Design review of a nanobody against Cmr5

The target was Cmr5, a protein associated with the CRISPR type III-B/RAMP module, from Pseudomonadota; the sequence used may be one domain of it. The site was a mostly helical surface formed by stretches near the two ends of the chain. Nothing here was measured, and every structure and outcome was computed.

Target sequence: MTTQNLPTMDQERARFALARIEAISKKDAVIQAEVRRYINGLPALIHMNGLGQAMAFYRSKSKGDDKKETSHKLIYDILGLWLCGKDSKGRIFSSSNDLLAAITQSDMQHYMAAQNEAQAVLEWLKKFAVALLATEEAKHE

Starting nanobody: QVQLQESGGGLVQPGGSLRLSCAASGTIISSNLMGWYRQAPGKERELVASILSDGTIIYAESVEGRFTISRDNVKNTLYLQMNSLKPEDTAMYYCRDHTRKSWGQGTQVTVSS

Backbone model:
Amino acid sequence: MTTQNLPTMDQERARFALARIEAISKKDAVIQAEVRRYINGLPALIHMNGLGQAMAFYRSKSKGDDKKETSHKLIYDILGLWLCGKDSKGRIFSSSNDLLAAITQSDMQHYMAAQNEAQAVLEWLKKFAVALLATEEAKHE
Amino acid sequence: QVQLQESGGGLVQPGGSLRLSCAASGTIISSNLMGWYRQAPGKERELVASILSDGTIIYAESVEGRFTISRDNVKNTLYLQMNSLKPEDTAMYYCRDHTRKSWGQGTQVTVSS
Repeated sequence: MTTQNLPTMDQERARFALARIEAISKKDAVIQAEVRRYINGLPALIHMNGLGQAMAFYRSKSKGDDKKETSHKLIYDILGLWLCGKDSKGRIFSSSNDLLAAITQSDMQHYMAAQNEAQAVLEWLKKFAVALLATEEAKHE
Repeated sequence: QVQLQESGGGLVQPGGSLRLSCAASGTIISSNLMGWYRQAPGKERELVASILSDGTIIYAESVEGRFTISRDNVKNTLYLQMNSLKPEDTAMYYCRDHTRKSWGQGTQVTVSS
């Protein structure tokens, strides 16, 4: 066994995920715990319902007061940045910066690529969320 | 209480090498997400390398192939081997325990002819 470098694409995913989770770790503990919990469940939601339905659900939970961040909005925006962002190494969609809009405009090949890429980057987001974000158990002490 | 003490910085010519050390106490680095960050004057602190508890290593693109992060779990010490140094590597280098959200005081690396 060696401590070898990750494949190039996994390096990009890990760098992105670490930066995003580290930013969340500076937010209040309630948001951290919610993000940790939601990220942990999101891969299964995508597996069961597909990326489109999962993101529509997250988008519906993201509507509300523009002055407040919601944990669903944070995660929706992270995946949007990765899959749609102009400078993103994980970019699948060029039609829109809004993830759900891009998904609804996509053909099957791009849709399936985005679903696979979302799962791949979520593995890193989940790993860092577990390592760095507050748990709900911290609120019971 | 977590304490992280960096050492090994200095002045070196382009193409040279340095090895940074971060001696840790009050934390067990093999159990944590550990890393090295750097900050050049007037710039934001940026990731250089991280190592996870399972041994997975992440490098910044700008240092990949030139820098190597490692740890000695017996000495509870994190290392950064820096080879093929360039003037743009000049910065204060910080040890980071991501898990404990702790920083070291930093050690200066200056690459100049």

Residues are numbered sequentially along each chain, not by an antibody scheme. At the site, the target's Leu18, Trp124, Phe128, Ala131 and Leu132 offered nonpolar surface, while Gln11, Arg15, Glu22 and Lys127 offered polar partners. The starting binder met them with its CDR loops and some framework residues. Each step mutated the binder from the baseline, the best design up to that point.

Step 1. Histidine 98 to leucine, in CDR3, left the nanobody a stronger predicted binder. The histidine had rested against the target's Leu18 and hydrogen-bonded to Glu22, whereas the leucine only grazed Leu18 and Leu132. A nonpolar side chain may have suited those neighbors better, and the lost bond was apparently affordable. This became the baseline.

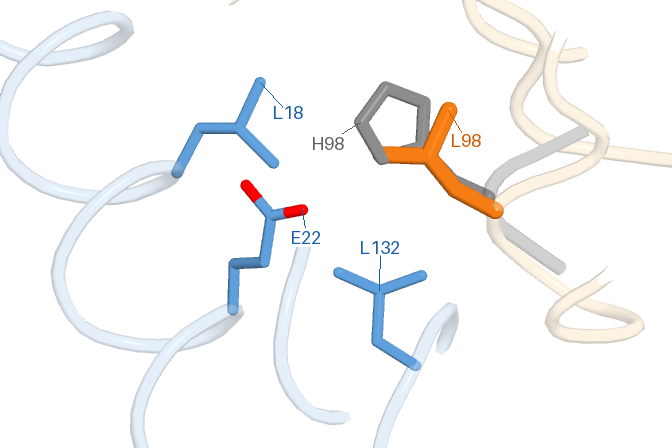
Histidine 98 to leucine, with the old side chain gray, the new one orange and the target's Leu18, Glu22 and Leu132 blue. In every panel, a dashed line is a polar contact in that particular model; the discussion ignores those that don't recur across predictions.

Step 2. For the variant with arginine 96 to histidine and lysine 101 to phenylalanine, both in CDR3, expected binding was far weaker than the baseline's. Arg96 had formed a salt bridge with the target's Glu22, and Lys101 a hydrogen bond to the backbone of its Ser25. Both positive charges were gone and no reliable pose emerged, but the step could not separate their effects.

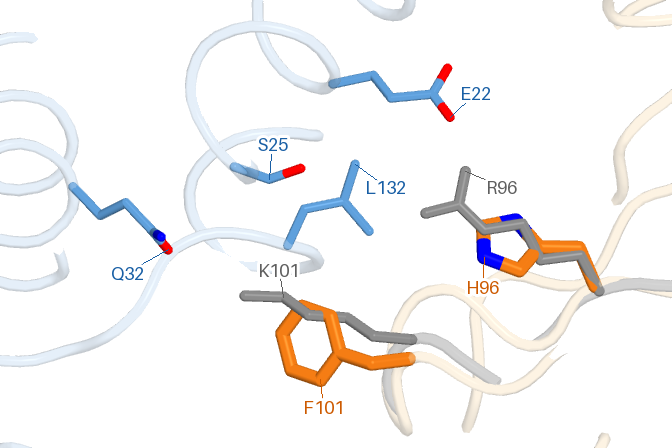
Arginine 96 to histidine and lysine 101 to phenylalanine, laid onto the baseline's pose, with target Glu22, Ser25, Gln32 and Leu132.

Step 3. The binder was changed by serine 53 to aspartate, in CDR2, and predicted binding was impaired. Neither side chain kept a steady contact with the target, so the contacts did not explain the loss. The baseline stood.

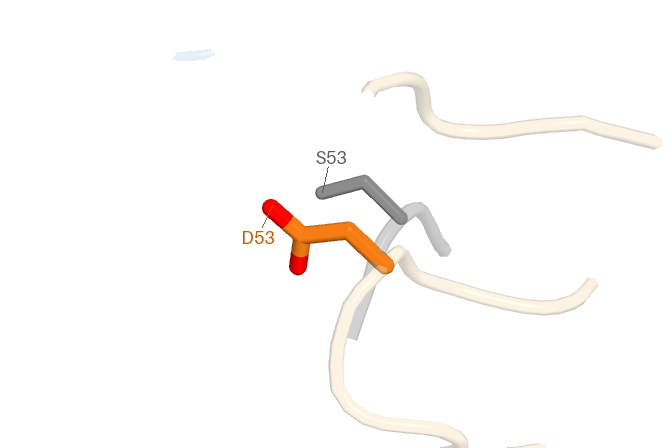
Serine 53 to aspartate, with no target residue close enough to be drawn.

Step 4. Modelled binding after tyrosine 59 to lysine in CDR2 and leucine 98 to arginine in CDR3 was far worse than the baseline's. Tyr59 had made a backbone hydrogen bond with the target's Arg15, and Leu98 had lain beside its Leu18 and Leu132. The variant could not be placed with confidence. A charge among those leucines was a plausible cause, as was a lysine near Arg15.

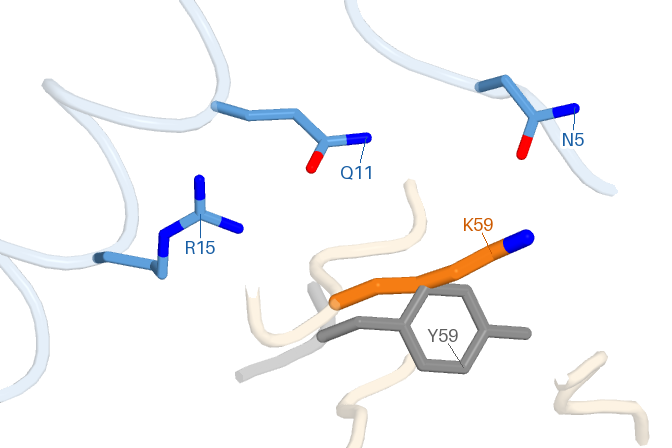
Tyrosine 59 to lysine, with target Asn5, Gln11 and Arg15.

Step 5. Once leucine 52 to isoleucine and aspartate 54 to serine were made in CDR2, along with leucine 98 to phenylalanine, the predicted interaction was severely undermined. Leu52 had lain against the target's Lys127 and Phe128, Asp54 had paired with Lys127, and Leu98 had brushed Leu18 and Leu132. No dependable pose remained. Removing the acidic partner of Lys127 may have contributed, though no mutation was isolated.

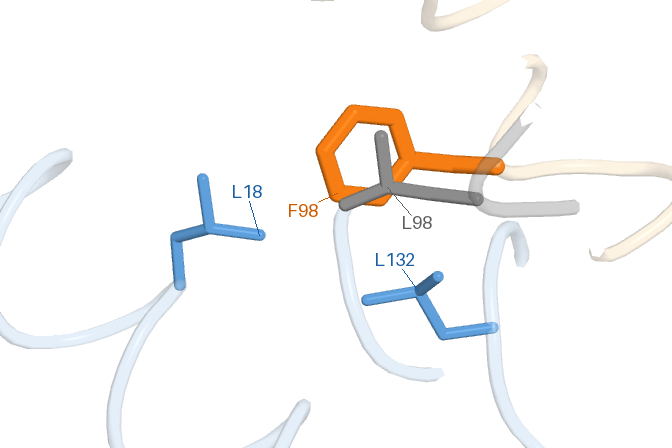
Leucine 98 to phenylalanine, with target Leu18 and Leu132.

Step 6. Leucine 98 to phenylalanine with threonine 99 to methionine, both in CDR3, left a weaker predicted binder. The phenylalanine pressed against the target's Glu22 and Leu132, where leucine had lightly touched Leu18 and Leu132. The methionine grazed only Ala131, while threonine had also reached Leu132. Added bulk did not help, perhaps because the ring sat against an acidic residue.

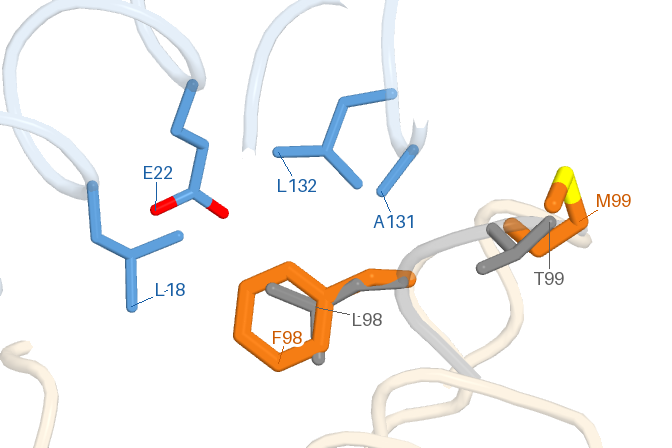
Leucine 98 to phenylalanine and threonine 99 to methionine, with target Leu18, Glu22, Ala131 and Leu132.

Step 7. For lysine 101 to phenylalanine alone, expected binding was far weaker than the baseline's. The ring could not replace the lysine's hydrogen bond to the backbone of the target's Ser25, and the model found no convincing pose. This mutation was enough to account for step 2, leaving the effect of changing the binder's Arg96 unknown.

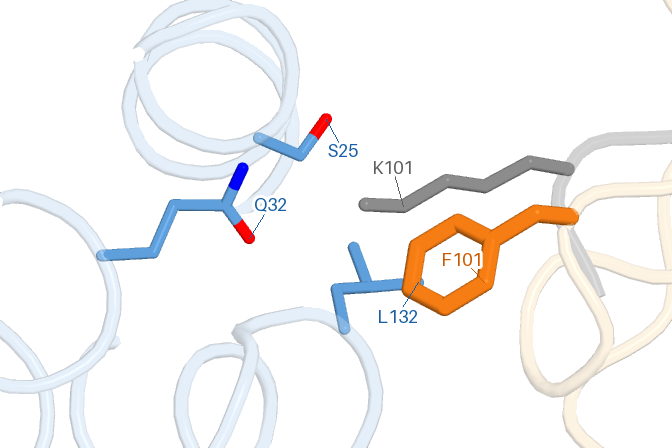
Lysine 101 to phenylalanine, with target Ser25, Gln32 and Leu132.

Step 8. The binder was changed by lysine 101 to serine, and a large impairment in predicted binding followed. The residue that had reached the target's Ser25 backbone was now short and neutral, and the pose was again uncertain. Since a small polar residue fared as poorly as a large aromatic one, the position probably needed lysine's reach, its charge or both.

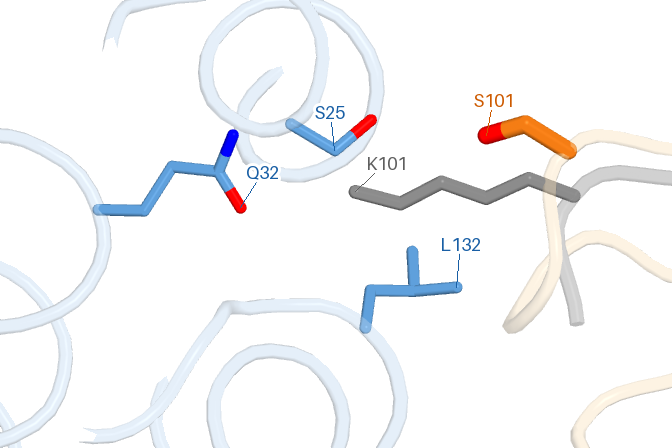
Lysine 101 to serine, with target Ser25, Gln32 and Leu132.

Step 9. Computed binding after leucine 33 to methionine in CDR1 and isoleucine 57 to leucine in CDR2 was on par with the baseline's. The methionine kept the target's Phe128 but traded Leu132 for Leu18. Leu57 retained the contact with Thr3 and the backbone hydrogen bond with Gln11, and added packing and a backbone-to-backbone bond with Gln4. The binder's Tyr59 also gained a backbone bond with Gln11. The extra contacts brought no net benefit, and neither mutation was kept.

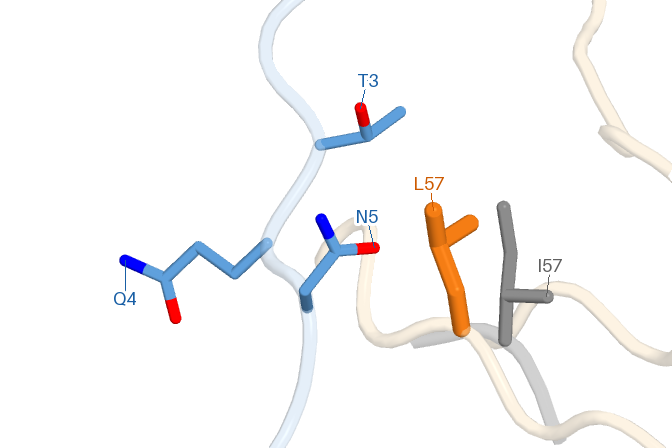
Isoleucine 57 to leucine, with target Thr3, Gln4 and Asn5.

Step 10. Once leucine 98 to valine was made, the modelled interaction was weakened. Valine sat more firmly against the target's Leu132 but no longer reached Leu18. The binder's Leu33 also lost Leu132, and its Lys101 lost the bond to Ser25. Being nonpolar was evidently not enough, and the shorter, branched side chain may have shifted the loop.

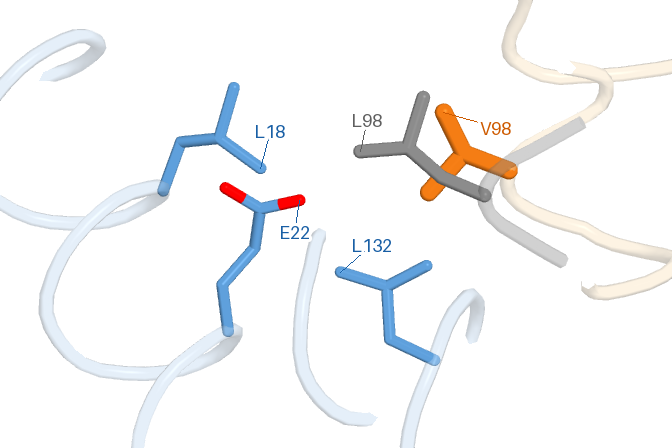
Leucine 98 to valine, with target Leu18, Glu22 and Leu132.

Step 11. Serine 50 to glycine, leucine 52 to tryptophan and threonine 56 to isoleucine, all in CDR2, left a far weaker predicted binder. Ser50 had skimmed the target's Leu18, Leu52 had covered Lys127 and Phe128, and Thr56 had rested on Leu6 and Trp124. The variant had no trustworthy pose. Tryptophan may have been too large for its place, but the other mutations could also have been responsible.

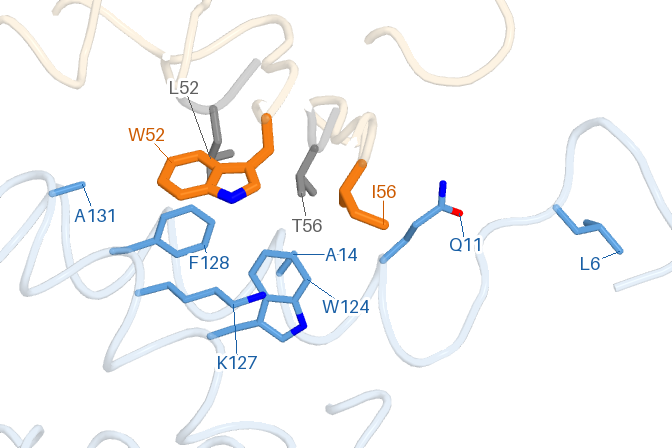
Leucine 52 to tryptophan and threonine 56 to isoleucine, with target Leu6, Gln11, Ala14, Trp124, Lys127, Phe128 and Ala131.

Step 12. For the variant with leucine 33 to tyrosine in CDR1 and threonine 99 to valine in CDR3, expected binding was stronger than the baseline's. The tyrosine lay against the target's Phe128 and Ala131, where leucine had met Phe128 and Leu132. Valine kept threonine's light touch on Ala131 and Leu132. The binder's Lys101 moved its hydrogen bond from the Ser25 backbone to that of Leu132, and its Tyr59 gained a backbone bond with Gln11. An added ring and a lost hydroxyl at position 99 could each have suited this nonpolar patch, so the credit was shared. Both mutations entered the baseline.

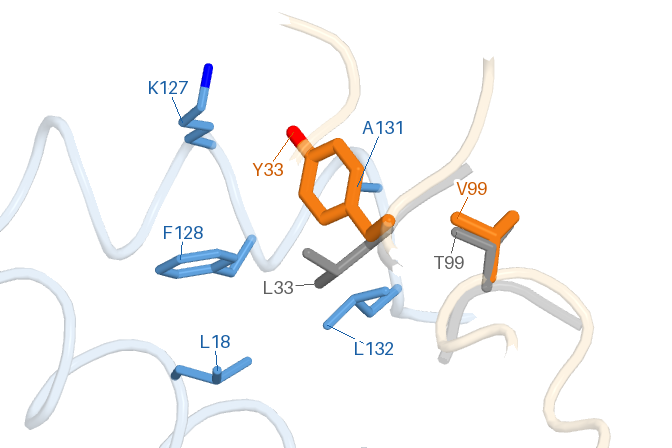
Leucine 33 to tyrosine and threonine 99 to valine, with target Leu18, Lys127, Phe128, Ala131 and Leu132.

Step 13. The binder was changed in CDR2 by serine 50 to tyrosine, leucine 52 to isoleucine and aspartate 54 to tyrosine, and predicted binding was greatly impaired. Ser50 had just reached the target's Leu18, Leu52 had met Lys127 and Phe128, and Asp54 had formed a salt bridge with Lys127. No credible pose was found. As in step 5, the acid facing Lys127 was gone, though crowding by the new rings was also possible.

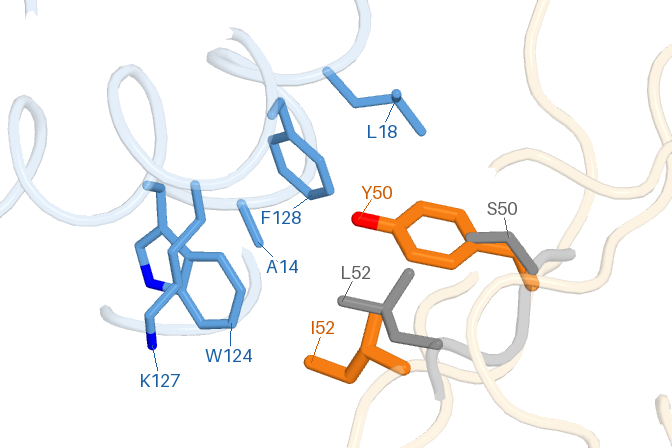
Serine 50 to tyrosine and leucine 52 to isoleucine, with target Ala14, Leu18, Trp124, Lys127 and Phe128.

Step 14. Modelled binding after leucine 52 to isoleucine, serine 53 to aspartate and isoleucine 57 to leucine, all in CDR2, was better than the baseline's. Ile52 kept the packing on the target's Lys127 and Phe128. Asp53, at a position previously out of contact, took over the Lys127 salt bridge from the binder's Asp54. Leu57 kept the backbone bond with Gln11 but left Thr3. The binder's Tyr33 gained a hydrogen bond to Lys127, and it and Leu98 settled against the target's Leu132, while the binder's Thr56 came off Trp124. Asp53 had been unfavorable in step 3, so its value seemed to depend on its neighbors. All three mutations were carried forward, none with sole credit.

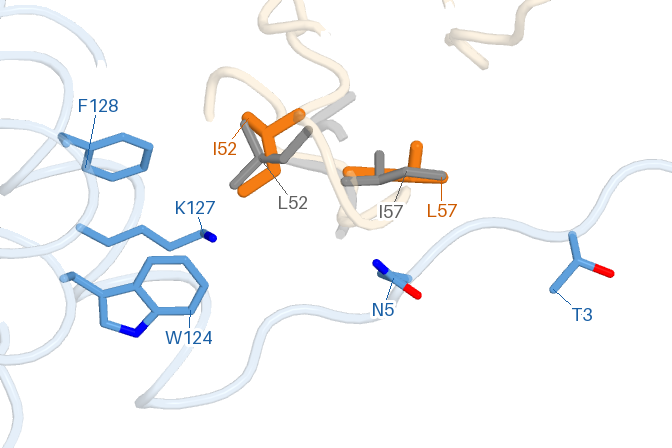
Leucine 52 to isoleucine and isoleucine 57 to leucine, with target Thr3, Asn5, Trp124, Lys127 and Phe128.

Step 15. Once leucine 57 to lysine was made, the predicted interaction was preserved at about the baseline's level. The hydrogen bond with the target's Gln11 survived, as would be expected of one made by the backbone. The binder's framework gained contacts, Leu47 with the target's Leu18 and Glu61 with its Arg15, including a salt bridge, but to no clear advantage. Leu57 stayed.

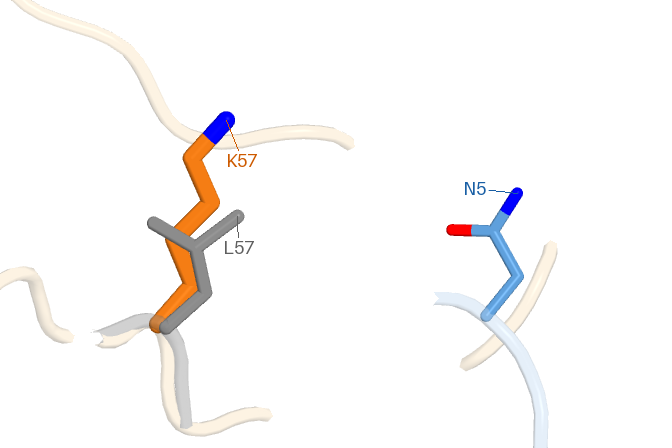
Leucine 57 to lysine, with target Asn5.

Step 16. Serine 50 to isoleucine with tyrosine 59 to arginine, both in CDR2, left a roughly equal predicted binder. Ile50 filled in against the target's Leu18 and Phe128, where serine had only skimmed Leu18. Arg59 kept the backbone bond with Arg15 and added hydrogen bonds with Asn5 and Gln11. The binder's Leu47 reached Leu18, and its Ile58 traded Arg15 for Trp124, but its Ile52 lost Phe128 and its Leu98 lost Leu18. Packing seemed to be redistributed rather than improved, and the baseline stood. The tolerated positive charge at 59 made Arg98 the likelier problem in step 4.

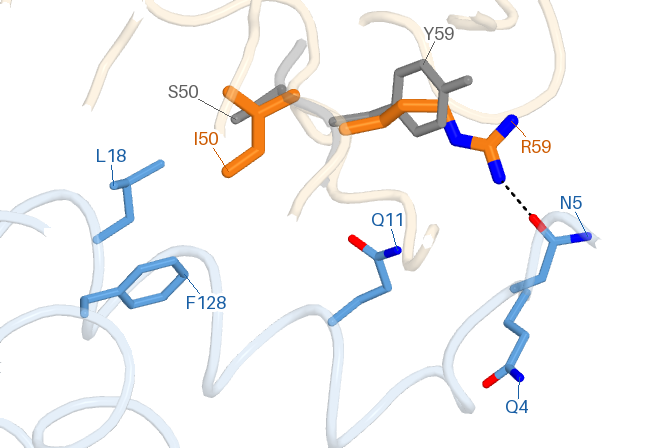
Serine 50 to isoleucine and tyrosine 59 to arginine, with target Gln4, Asn5, Gln11, Leu18 and Phe128.

Step 17. For tyrosine 59 to valine, expected binding was on par with the baseline's. The backbone hydrogen bond with the target's Arg15 persisted, suggesting that the ring contributed little. The mutation was not adopted.

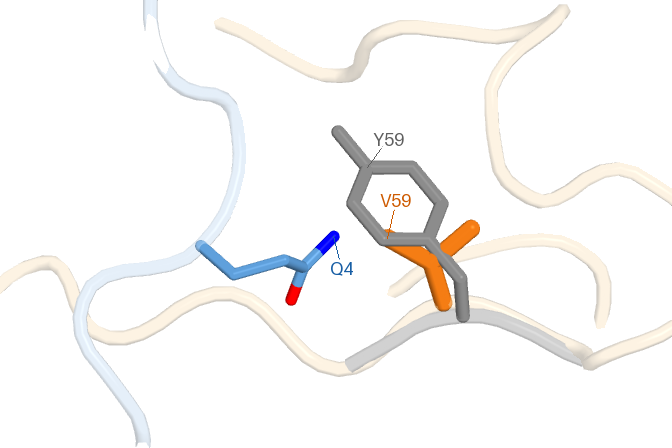
Tyrosine 59 to valine, with target Gln4.

Step 18. The binder was changed by tyrosine 33 to glutamate in CDR1, tyrosine 59 to alanine in CDR2 and lysine 101 to aspartate in CDR3, and predicted binding fell sharply. Tyr33 had bonded to the target's Lys127 and covered Phe128, Ala131 and Leu132, while Tyr59 and Lys101 had made backbone-mediated bonds with Arg15 and Leu132, respectively. No reliable pose survived. Given the earlier steps, losing Lys101 and placing an acid on the nonpolar patch were likelier causes than the alanine.

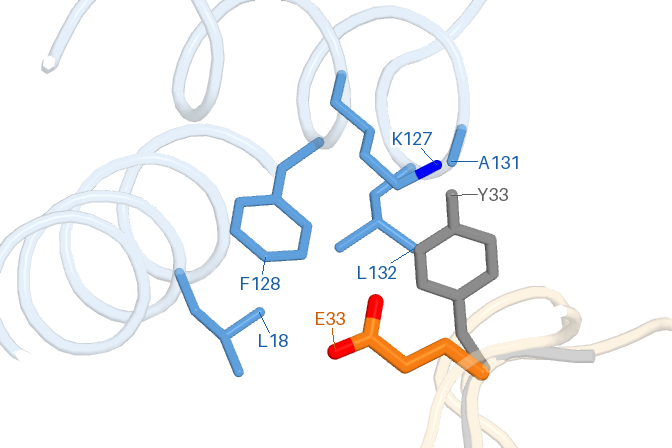
Tyrosine 33 to glutamate, laid onto the baseline's pose, with target Leu18, Lys127, Phe128, Ala131 and Leu132.

The best design was that of step 14, carrying Tyr33, Ile52, Asp53, Leu57, Leu98 and Val99. Its predicted binding was far better than the starting design's, and its interface was modelled with confidence.

Final sequence: QVQLQESGGGLVQPGGSLRLSCAASGTIISSNYMGWYRQAPGKERELVASIIDDGTLIYAESVEGRFTISRDNVKNTLYLQMNSLKPEDTAMYYCRDLVRKSWGQGTQVTVSS

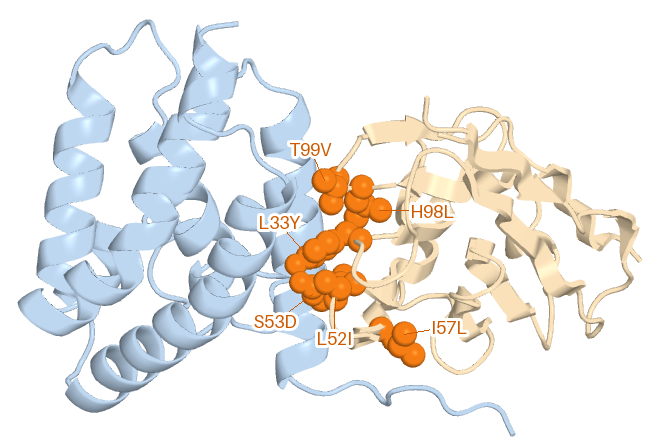
The whole final complex, with the target pale blue, the binder pale orange and the side chains that differ from the start as orange spheres.

The predictions favored closely fitted nonpolar side chains over the target's Leu18, Phe128, Ala131 and Leu132. On the binder, that meant tyrosine at 33, isoleucine or leucine at 52, the unvaried Ile58, and leucine at 98, with valine beside it at 99. Leucine at 98 outperformed histidine and valine, and variants with phenylalanine or arginine there fared worse.

Around that patch, they favored lysine at binder position 101, able to reach the target's backbone, and an aspartate at 53 or 54 facing the target's Lys127. The binder's Tyr37 and Arg96 engaged the target's Glu22, and its Glu64 paired with Arg15, though none was tested alone. Its Glu61, also untested, paired with the target's Lys89 but lay near the like-charged Glu12. Binder positions 57 and 59 bonded through their backbones and accepted quite different side chains. The predictions argued against replacing Lys101 and, less cleanly because those mutations came in groups, against leaving Lys127 without an acidic partner, putting charge on the nonpolar patch or crowding CDR2 with large rings.